Researcher: The target is a NIPSNAP domain-containing protein from Burkholderia: MFIEHRTYTIRPGKTLEYLDLYGRLGWPAHSEHSVCKGHYYSDVGQLCRVVSMWEYESLEDRAKRGAALRADPRWQEVIPQIASLVTDIQSNLLLPSSFWEETRK

The starting binder is a nanobody: EVQLVESGGGLVQAGGSLRLSCAASGSISFREEMRWYRQAPGKQRELVASIELTGYIEYVDSVKGRFTISRDNAENTLYLQMNSLKPEDTAVYYCWDRPVFSVPPGYWGQGTQVTVSS

A model of the two together, with the target as the first chain:
């Protein structure tokens, strides 16, 4: 099990527009195919950031879920609209710390 | 739209080296995944190497230790360094690019010929 941590930088002044668009049109498709562990945006500090965390059982699971999402017509429809609002993307694969993993039991 | 142009192919003797390049152009700047494929005469196109936005890299077993995939995001260019080339590496090499914001399938280059003589 691992977490994919994605950070999108949004065009200045467009964060709420991005969230409205993603929440209405993208989230139903995305959440059906993948397990979200958190979805947030910055209010203080480094502004114009949207951060999400996605749980996968394995790299194979991630590939399978990713392919299913990309084939979803709802996702295909929203992609061009959100693409115009994003100016940077970072993505990291994270492992849970052992003490954290034990706390979840 | 994204257009991909491969270069760096050619004829080389076994044991030699080549560096393939794939220059991407167009409006889409973020790359979720980039790959090199190859197709030998009479065979199906096969994955050679891949590199993801996260930095995760995979190789087919037959090229591990000999080939190195890399990218230069500033120049929108994907590379394949091919060392210790063998006659069985002879193929047309294609780059493939899937932008973060794209509808399947991804984009293909036209290919570059690599010929390794014994």
């Amino acid at each position: 099990m691992f977490i994919e941590h994605r950070t999108y930088t949004i065009r200045p002044g467009k964060t709420l527009e991005y969230l409205d668009l993603y929440g209405r049109l993208g989230w139903p498709a995305h959440s059906e195919h993948s397990v979200c562990k958190g979805h947030y945006y910055s209010d203080v500090g480094q502004l114009c950031r949207v951060v999400s965390m996605w749980e996968y059982e394995s790299l194979e699971d991630r590939a399978k879920r990713g392919a299913a999402l990309r084939a979803d017509p709802r996702w295909q429809e929203v992609i061009p609209q959100i693409a115009s609002l994003v100016t940077d993307i970072q993505s990291n694969l994270l492992l849970p710390s052992s003490f954290w993993e034990e706390t979840r039991k | 739209e994204v257009q991909l142009v491969e270069s760096g192919g050619g004829l080389v003797q076994a044991g030699g080296s080549l560096r393939l390049s794939c220059a991407a152009s167009g409006s889409i700047s973020f790359r979720e995944e980039m790959r090199w494929y190859r197709q030998a005469p009479g065979k199906q196109r096969e994955l050679v190497a891949s590199i993801e936005l996260t930095g995760y890299i995979e190789y087919v077993d037959s090229v591990k230790g000999r080939f190195t995939i890399s990218r230069d995001n500033a120049e929108n260019t994907l590379y394949l360094q091919m060392n210790s080339l063998k006659p069985e590496d002879t193929a047309v090499y294609y780059c493939w690019d899937r932008p973060v914001f794209s509808v399947p399938p991804g984009y293909w280059g036209q290919g570059t010929q690599v010929t390794v003589s014994s």

Modeller: All structures and outcomes here are computed predictions, with no binding measurements behind them.

Researcher: The first trial pairs p.Thr54Ile with p.Phe101Tyr. Binder Thr54 in CDR2 touches target Ser91 and Leu93, while binder Phe101 in CDR3 nestles against target Ile79, Ile82, Ala83, Val86 and Ile89. Is the predicted binder better or worse?

Modeller: Far worse, so the starting sequence remains the working design. No reliable pose emerges. Tyrosine's hydroxyl may suit that greasy patch poorly, but either replacement could be responsible.

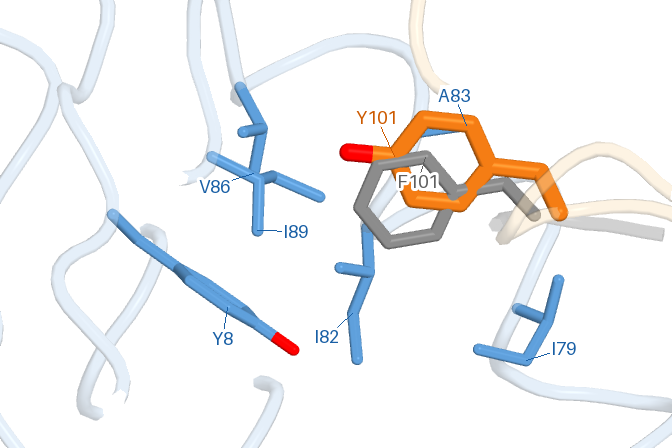
Binder p.Phe101Tyr, old side chain gray and new orange, with target Tyr8, Ile79, Ile82 and Val86 in blue. Here and below, any dashes link polar atoms that lie close in one sampled model; the text goes by what most predictions agree on, which may be fewer bonds.

Researcher: Binder Tyr56 in CDR2 rests on target Leu59. What does p.Tyr56Arg do to predicted binding?

Modeller: It impairs it severely, leaving the placement uncertain. A flexible, charged side chain is probably a poor substitute for a ring against leucine.

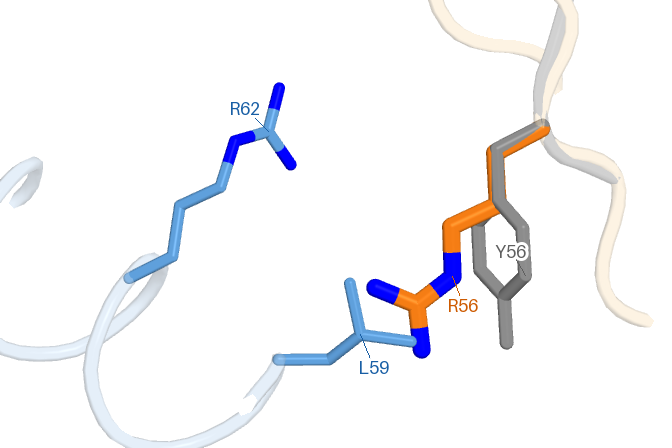
Binder p.Tyr56Arg with target Leu59 and Arg62.

Researcher: Binder Phe30 in CDR1 lies along target strand residues Thr87, Asp88 and Ile89, and binder Leu53 in CDR2 meets target Ser91. Would p.Phe30Ile with p.Leu53Phe be expected to bind more weakly or more strongly?

Modeller: Much more weakly, most likely. Without a dependable structure, I cannot tell whether losing one ring or adding the other matters more.

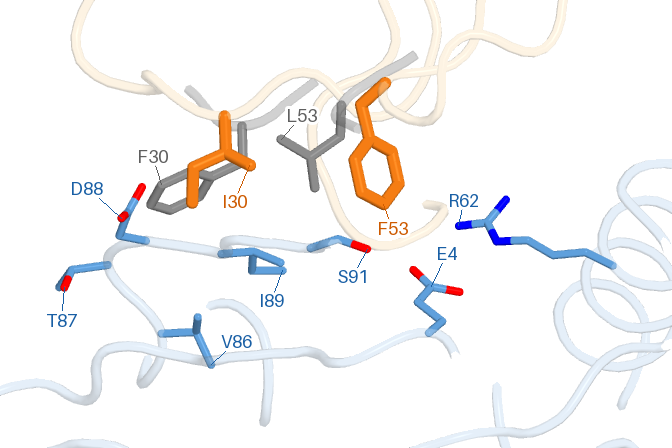
Binder p.Phe30Ile and p.Leu53Phe with target Thr87, Asp88, Ile89 and Ser91.

Researcher: Is p.Tyr56Leu with p.Val103Phe a downgrade? The tyrosine touches target Leu59, and the CDR3 valine touches target Gln76.

Modeller: Yes, a large predicted downgrade, with no trustworthy contacts. Hydrophobicity alone may not suffice at binder position 56, though the bulky phenylalanine could also be responsible.

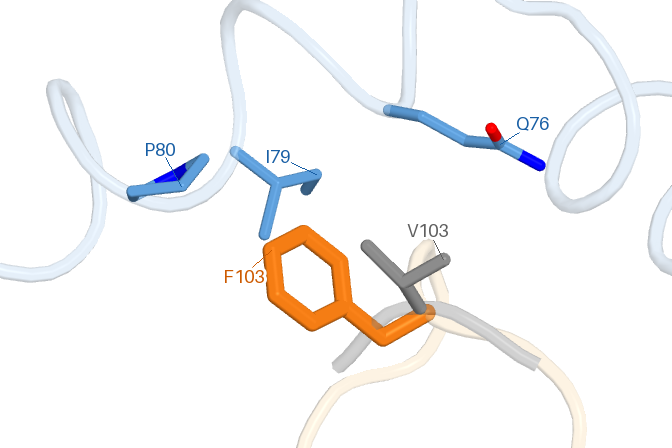
Binder p.Val103Phe with target Gln76, Ile79 and Pro80.

Researcher: Does p.Phe101Tyr with p.Val103Ile make a better or worse predicted binder? The original residues contact the target's greasy patch and Gln76, respectively.

Modeller: A far worse one, with no convincing pose. Adding just a hydroxyl and a methylene is costly, which suggests a close fit somewhere along this loop.

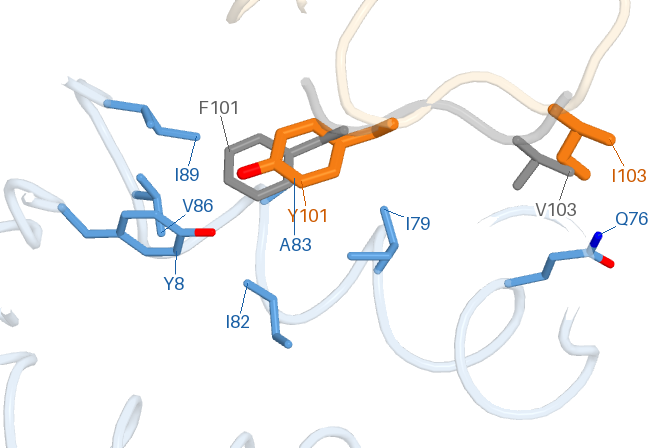
Binder p.Phe101Tyr and p.Val103Ile with target Gln76, Ile79 and Ile82.

Researcher: Binder Phe30 lies on the target strand. Binder Glu32 in CDR1 forms a salt bridge with target Arg6 near target Glu4, and binder Arg98 in CDR3 presses against the like-charged target Arg70. What do p.Phe30Ile, p.Glu32Gln and p.Arg98Trp do together?

Modeller: They sharply impair predicted binding, and the interface is unresolved. Neutral glutamine cannot keep the salt bridge, one possible cause among several.

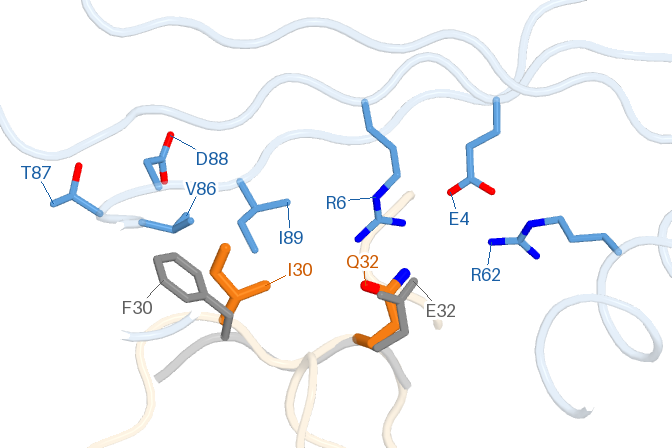
Binder p.Glu32Gln and p.Phe30Ile with target Glu4, Arg6 and Ile89.

Researcher: Would p.Phe30Asn alone, removing the ring from target Thr87 through Ile89, give weaker or stronger modelled binding?

Modeller: Far weaker, with no settled placement. Small, polar asparagine probably cannot cover the strand as phenylalanine does.

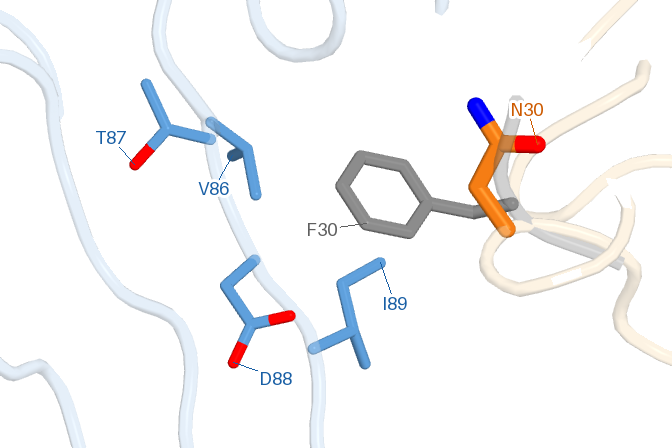
Binder p.Phe30Asn with target Val86, Thr87, Asp88 and Ile89.

Researcher: Should p.Thr54Met, replacing the threonine against target Ser91 and Leu93, count as a downgrade?

Modeller: Yes, a predicted downgrade. Methionine keeps target Leu93 but trades Ser91 for Glu4 and Arg62. Binder Leu53 also loses target Ser91, while binder Glu52 and Tyr56 gain target Ala63. The longer side chain seems to shift CDR2 away from the strand.

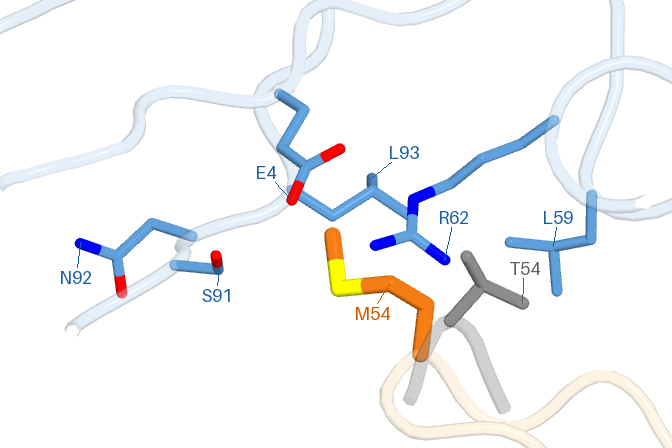
Binder p.Thr54Met with target Glu4, Arg62, Ser91 and Leu93.

Researcher: Together, p.Phe30Lys and p.Phe101Tyr alter the rings on the target's strand and greasy patch. Is the prediction better or worse?

Modeller: Far worse, and no pose is credible. Both replacements add polarity where nonpolar packing may be needed, but their effects cannot be separated.

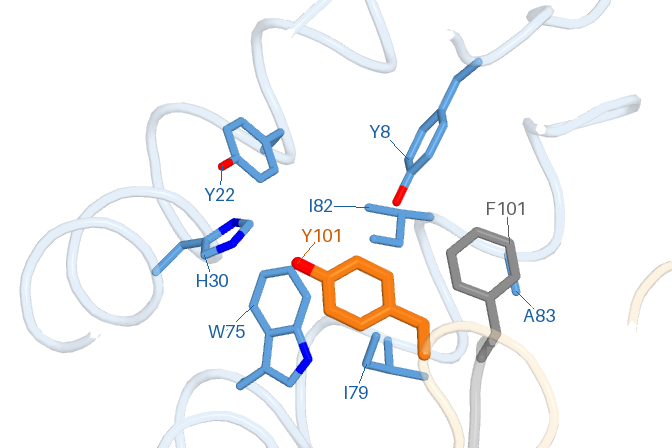
Binder p.Phe101Tyr with target Tyr8, Trp75, Ile79 and Ile82.

Researcher: Binder Arg98 touches target Arg70, binder Val100 touches target Ile89, and binder Phe101 occupies the greasy patch. What do p.Arg98Ile, p.Val100Ala and p.Phe101Tyr do?

Modeller: They greatly impair modelled binding, leaving no dependable contacts. Alanine may sacrifice packing. Tyrosine at binder position 101 is again suspect, although it never appears alone.

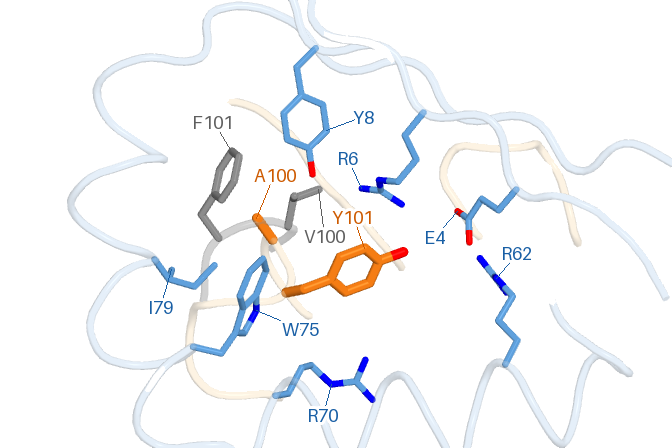
Binder p.Phe101Tyr and p.Val100Ala with target Arg6, Tyr8 and Ile79.

Researcher: Would p.Phe30Trp, p.Phe101Lys and p.Ser102Tyr weaken or strengthen predicted binding? They replace those same two rings and a CDR3 serine that grazes target Ile79.

Modeller: Weaken it greatly, with the binder's position unclear. Burying lysine in the greasy patch would be costly, and the two enlarged side chains might crowd the interface.

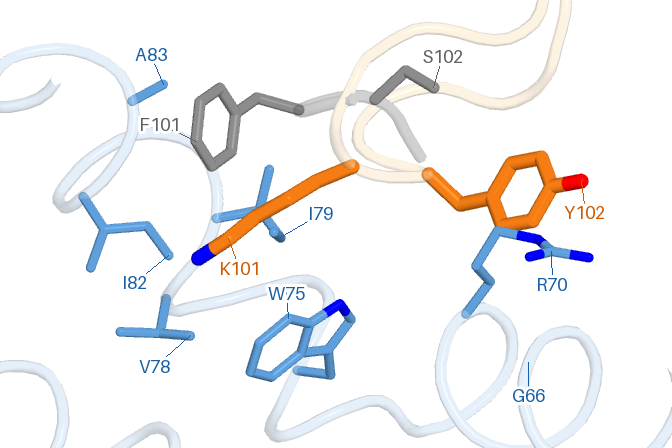
Binder p.Phe101Lys and p.Ser102Tyr with target Trp75, Ile79 and Ile82.

Researcher: Binder Glu32 pairs with target Arg6, binder Glu52 in CDR2 pairs with target Arg62, and binder Thr54 touches target Ser91 and Leu93. Are p.Glu32Asp, p.Glu52Phe and p.Thr54Ser together a downgrade?

Modeller: No, a predicted upgrade, and all three enter the working design. Binder Asp32 bridges both target Arg6 and Arg62, though still near target Glu4. Binder Phe52 meets target Leu59, and binder Ser54 touches target Ser91 and Asn92. Aspartate may take over the charge pairing while phenylalanine adds hydrophobic contact, but no replacement earns individual credit.

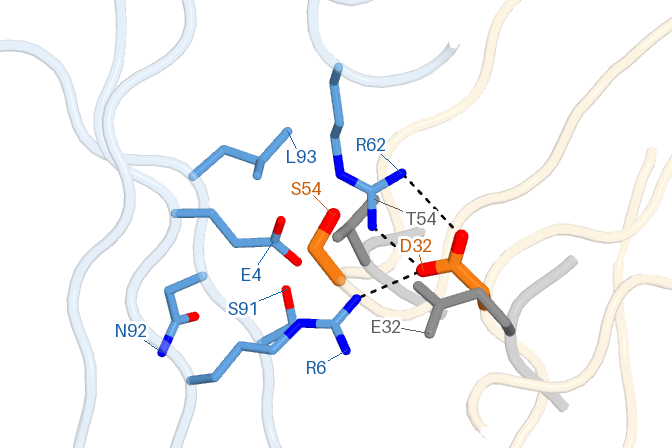
Binder p.Thr54Ser and p.Glu32Asp with target Arg6, Arg62, Ser91 and Asn92.

Researcher: Binder Phe52 now touches target Leu59, binder Leu53 touches target Ile89 and Ser91, and binder Val100 shares that isoleucine. Do p.Phe52Tyr, p.Leu53Met and p.Val100Pro make a better or worse predicted binder?

Modeller: A much worse one, lacking a reliable pose. Proline might distort CDR3 beside binder Phe101, but that is conjecture.

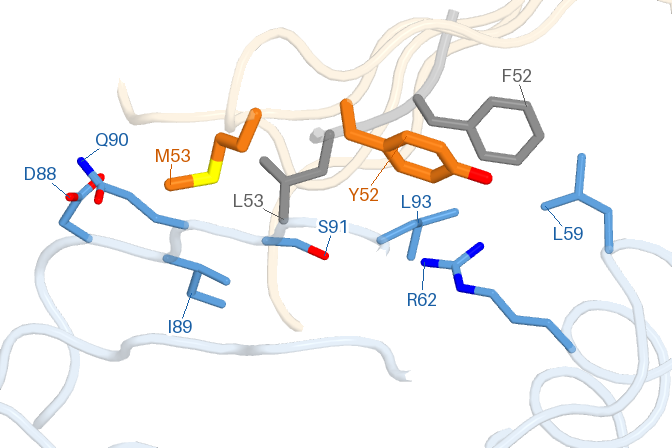
Binder p.Leu53Met and p.Phe52Tyr with target Leu59, Ile89 and Ser91.

Researcher: What does p.Ser54Arg do, given that the serine sits against target Ser91 and Asn92?

Modeller: It badly impairs predicted binding, and no clear arrangement emerges. A long, charged side chain probably fits poorly so close to the strand.

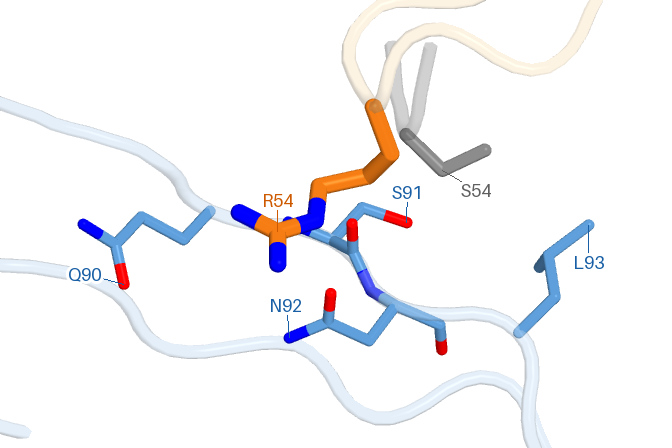
Binder p.Ser54Arg with target Gln90, Ser91, Asn92 and Leu93.

Researcher: At that same contact, would p.Ser54Asn give weaker or stronger expected binding?

Modeller: Far weaker, again without a firm pose. Space may be tight, yet the larger methionine kept a pose in the starting design, so shape or polarity probably matters too.

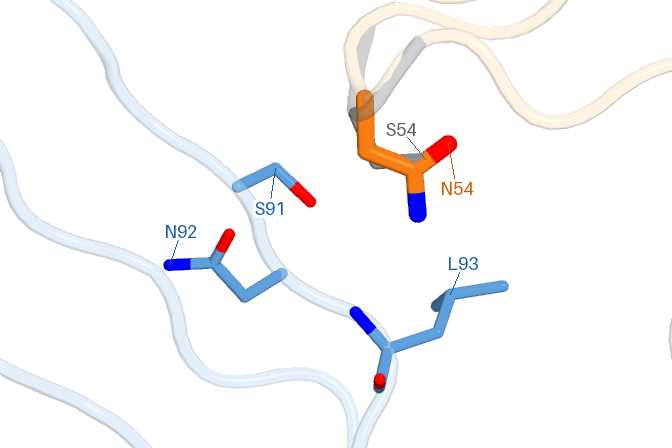
Binder p.Ser54Asn with target Ser91, Asn92 and Leu93.

Researcher: In CDR3, binder Val103 contacts target Gln76, and binder Pro104 now only brushes target Arg70. Is p.Val103Thr with p.Pro104Ala a downgrade?

Modeller: No, a predicted upgrade, and both are kept. Their partners stay the same, while binder Ser54 gains target Leu93. Threonine may suit the polar glutamine and alanine may relax the loop, but the contacts do not clearly explain the gain.

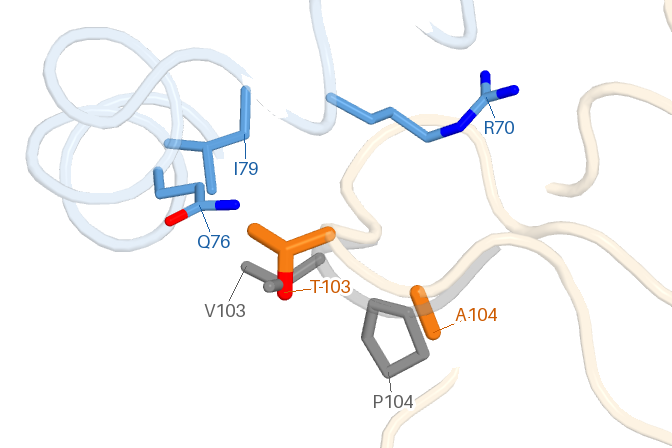
Binder p.Val103Thr and p.Pro104Ala with target Arg70, Gln76 and Ile79.

Researcher: Binder Arg98 leans on target Arg70 and now also lies near target Arg62. Does p.Arg98Leu make the predicted binder better or worse?

Modeller: Better, and it joins the working design. Leucine still touches target Arg70, probably preserving packing while removing repulsion. Tryptophan and isoleucine also removed this charge earlier, but accompanying replacements may have masked any benefit.

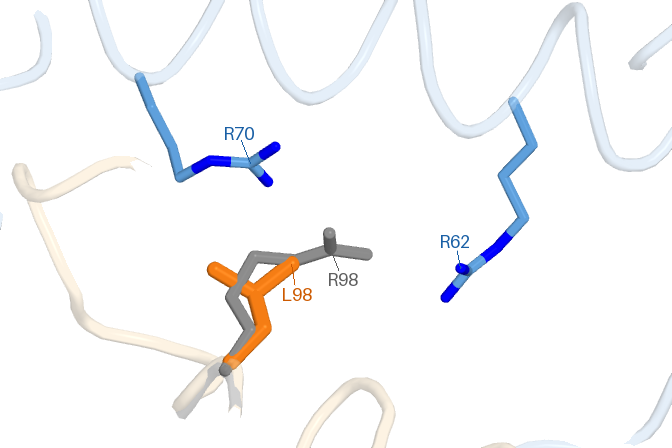
Binder p.Arg98Leu with target Arg62 and Arg70.

Researcher: Binder Phe30 covers target Val86 through Ile89, binder Leu53 meets target Ile89 and Ser91, and binder Leu98 touches target Arg70. What do p.Phe30His, p.Leu53Met and p.Leu98Met do?

Modeller: They impair predicted binding and are not kept. Both methionines retain the leucines' partners. Histidine hydrogen-bonds to the backbone of target Thr87 but loses Val86, and binder Ser54 loses target Leu93. The new bond may not repay the lost packing.

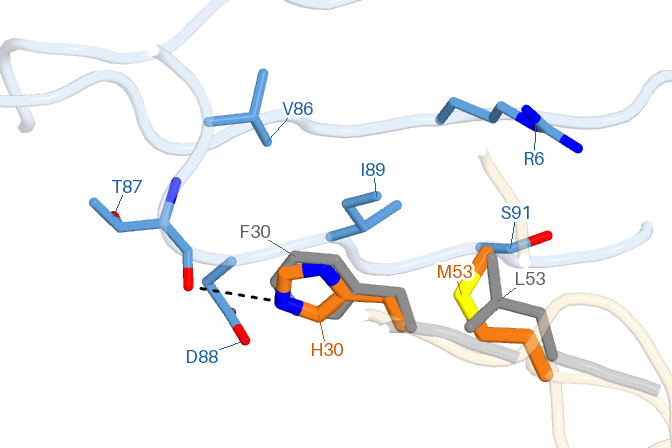
Binder p.Phe30His and p.Leu53Met with target Val86, Thr87, Ile89 and Ser91.

Researcher: Which design is best overall?

Modeller: The one carrying p.Glu32Asp, p.Glu52Phe, p.Thr54Ser, p.Arg98Leu, p.Val103Thr and p.Pro104Ala. It is predicted to be far better than the start, with a confidently modelled interface. Its sequence is: EVQLVESGGGLVQAGGSLRLSCAASGSISFRDEMRWYRQAPGKQRELVASIFLSGYIEYVDSVKGRFTISRDNAENTLYLQMNSLKPEDTAVYYCWDLPVFSTAPGYWGQGTQVTVSS

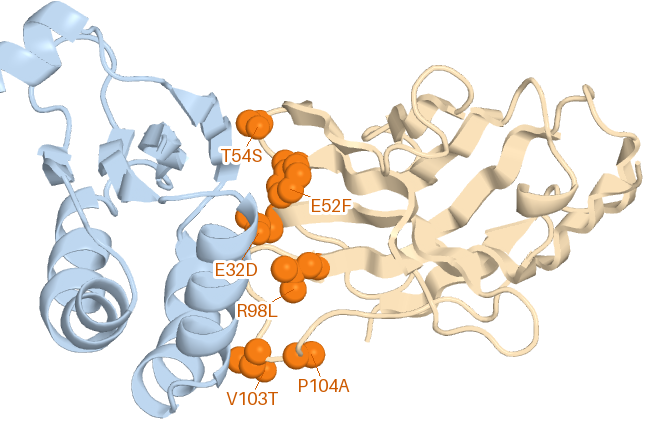
The final complex, target pale blue and binder pale orange, with side chains that differ from the start as orange spheres.

Researcher: What does this target want from a binder?

Modeller: The predictions favor aromatic packing: binder Phe101 in the target's greasy patch, Phe30 along its strand, and binder Phe52 and Tyr56 around target Leu59. Single replacements support this only at positions 30 and 56. Binder Leu53 and Val100 add nonpolar contact with target Ile89.

They also favor an acidic binder Asp32 between target Arg6 and Arg62, an uncharged binder Leu98 against target Arg70, a small serine at binder position 54, and binder Thr103 and Ala104 as a pair.

On the binder, they argue against positive charge at 56 or 98, larger side chains at 54, and giving up phenylalanine at 30. Added polarity at 101 also looks unfavorable, though that evidence comes only from combined replacements.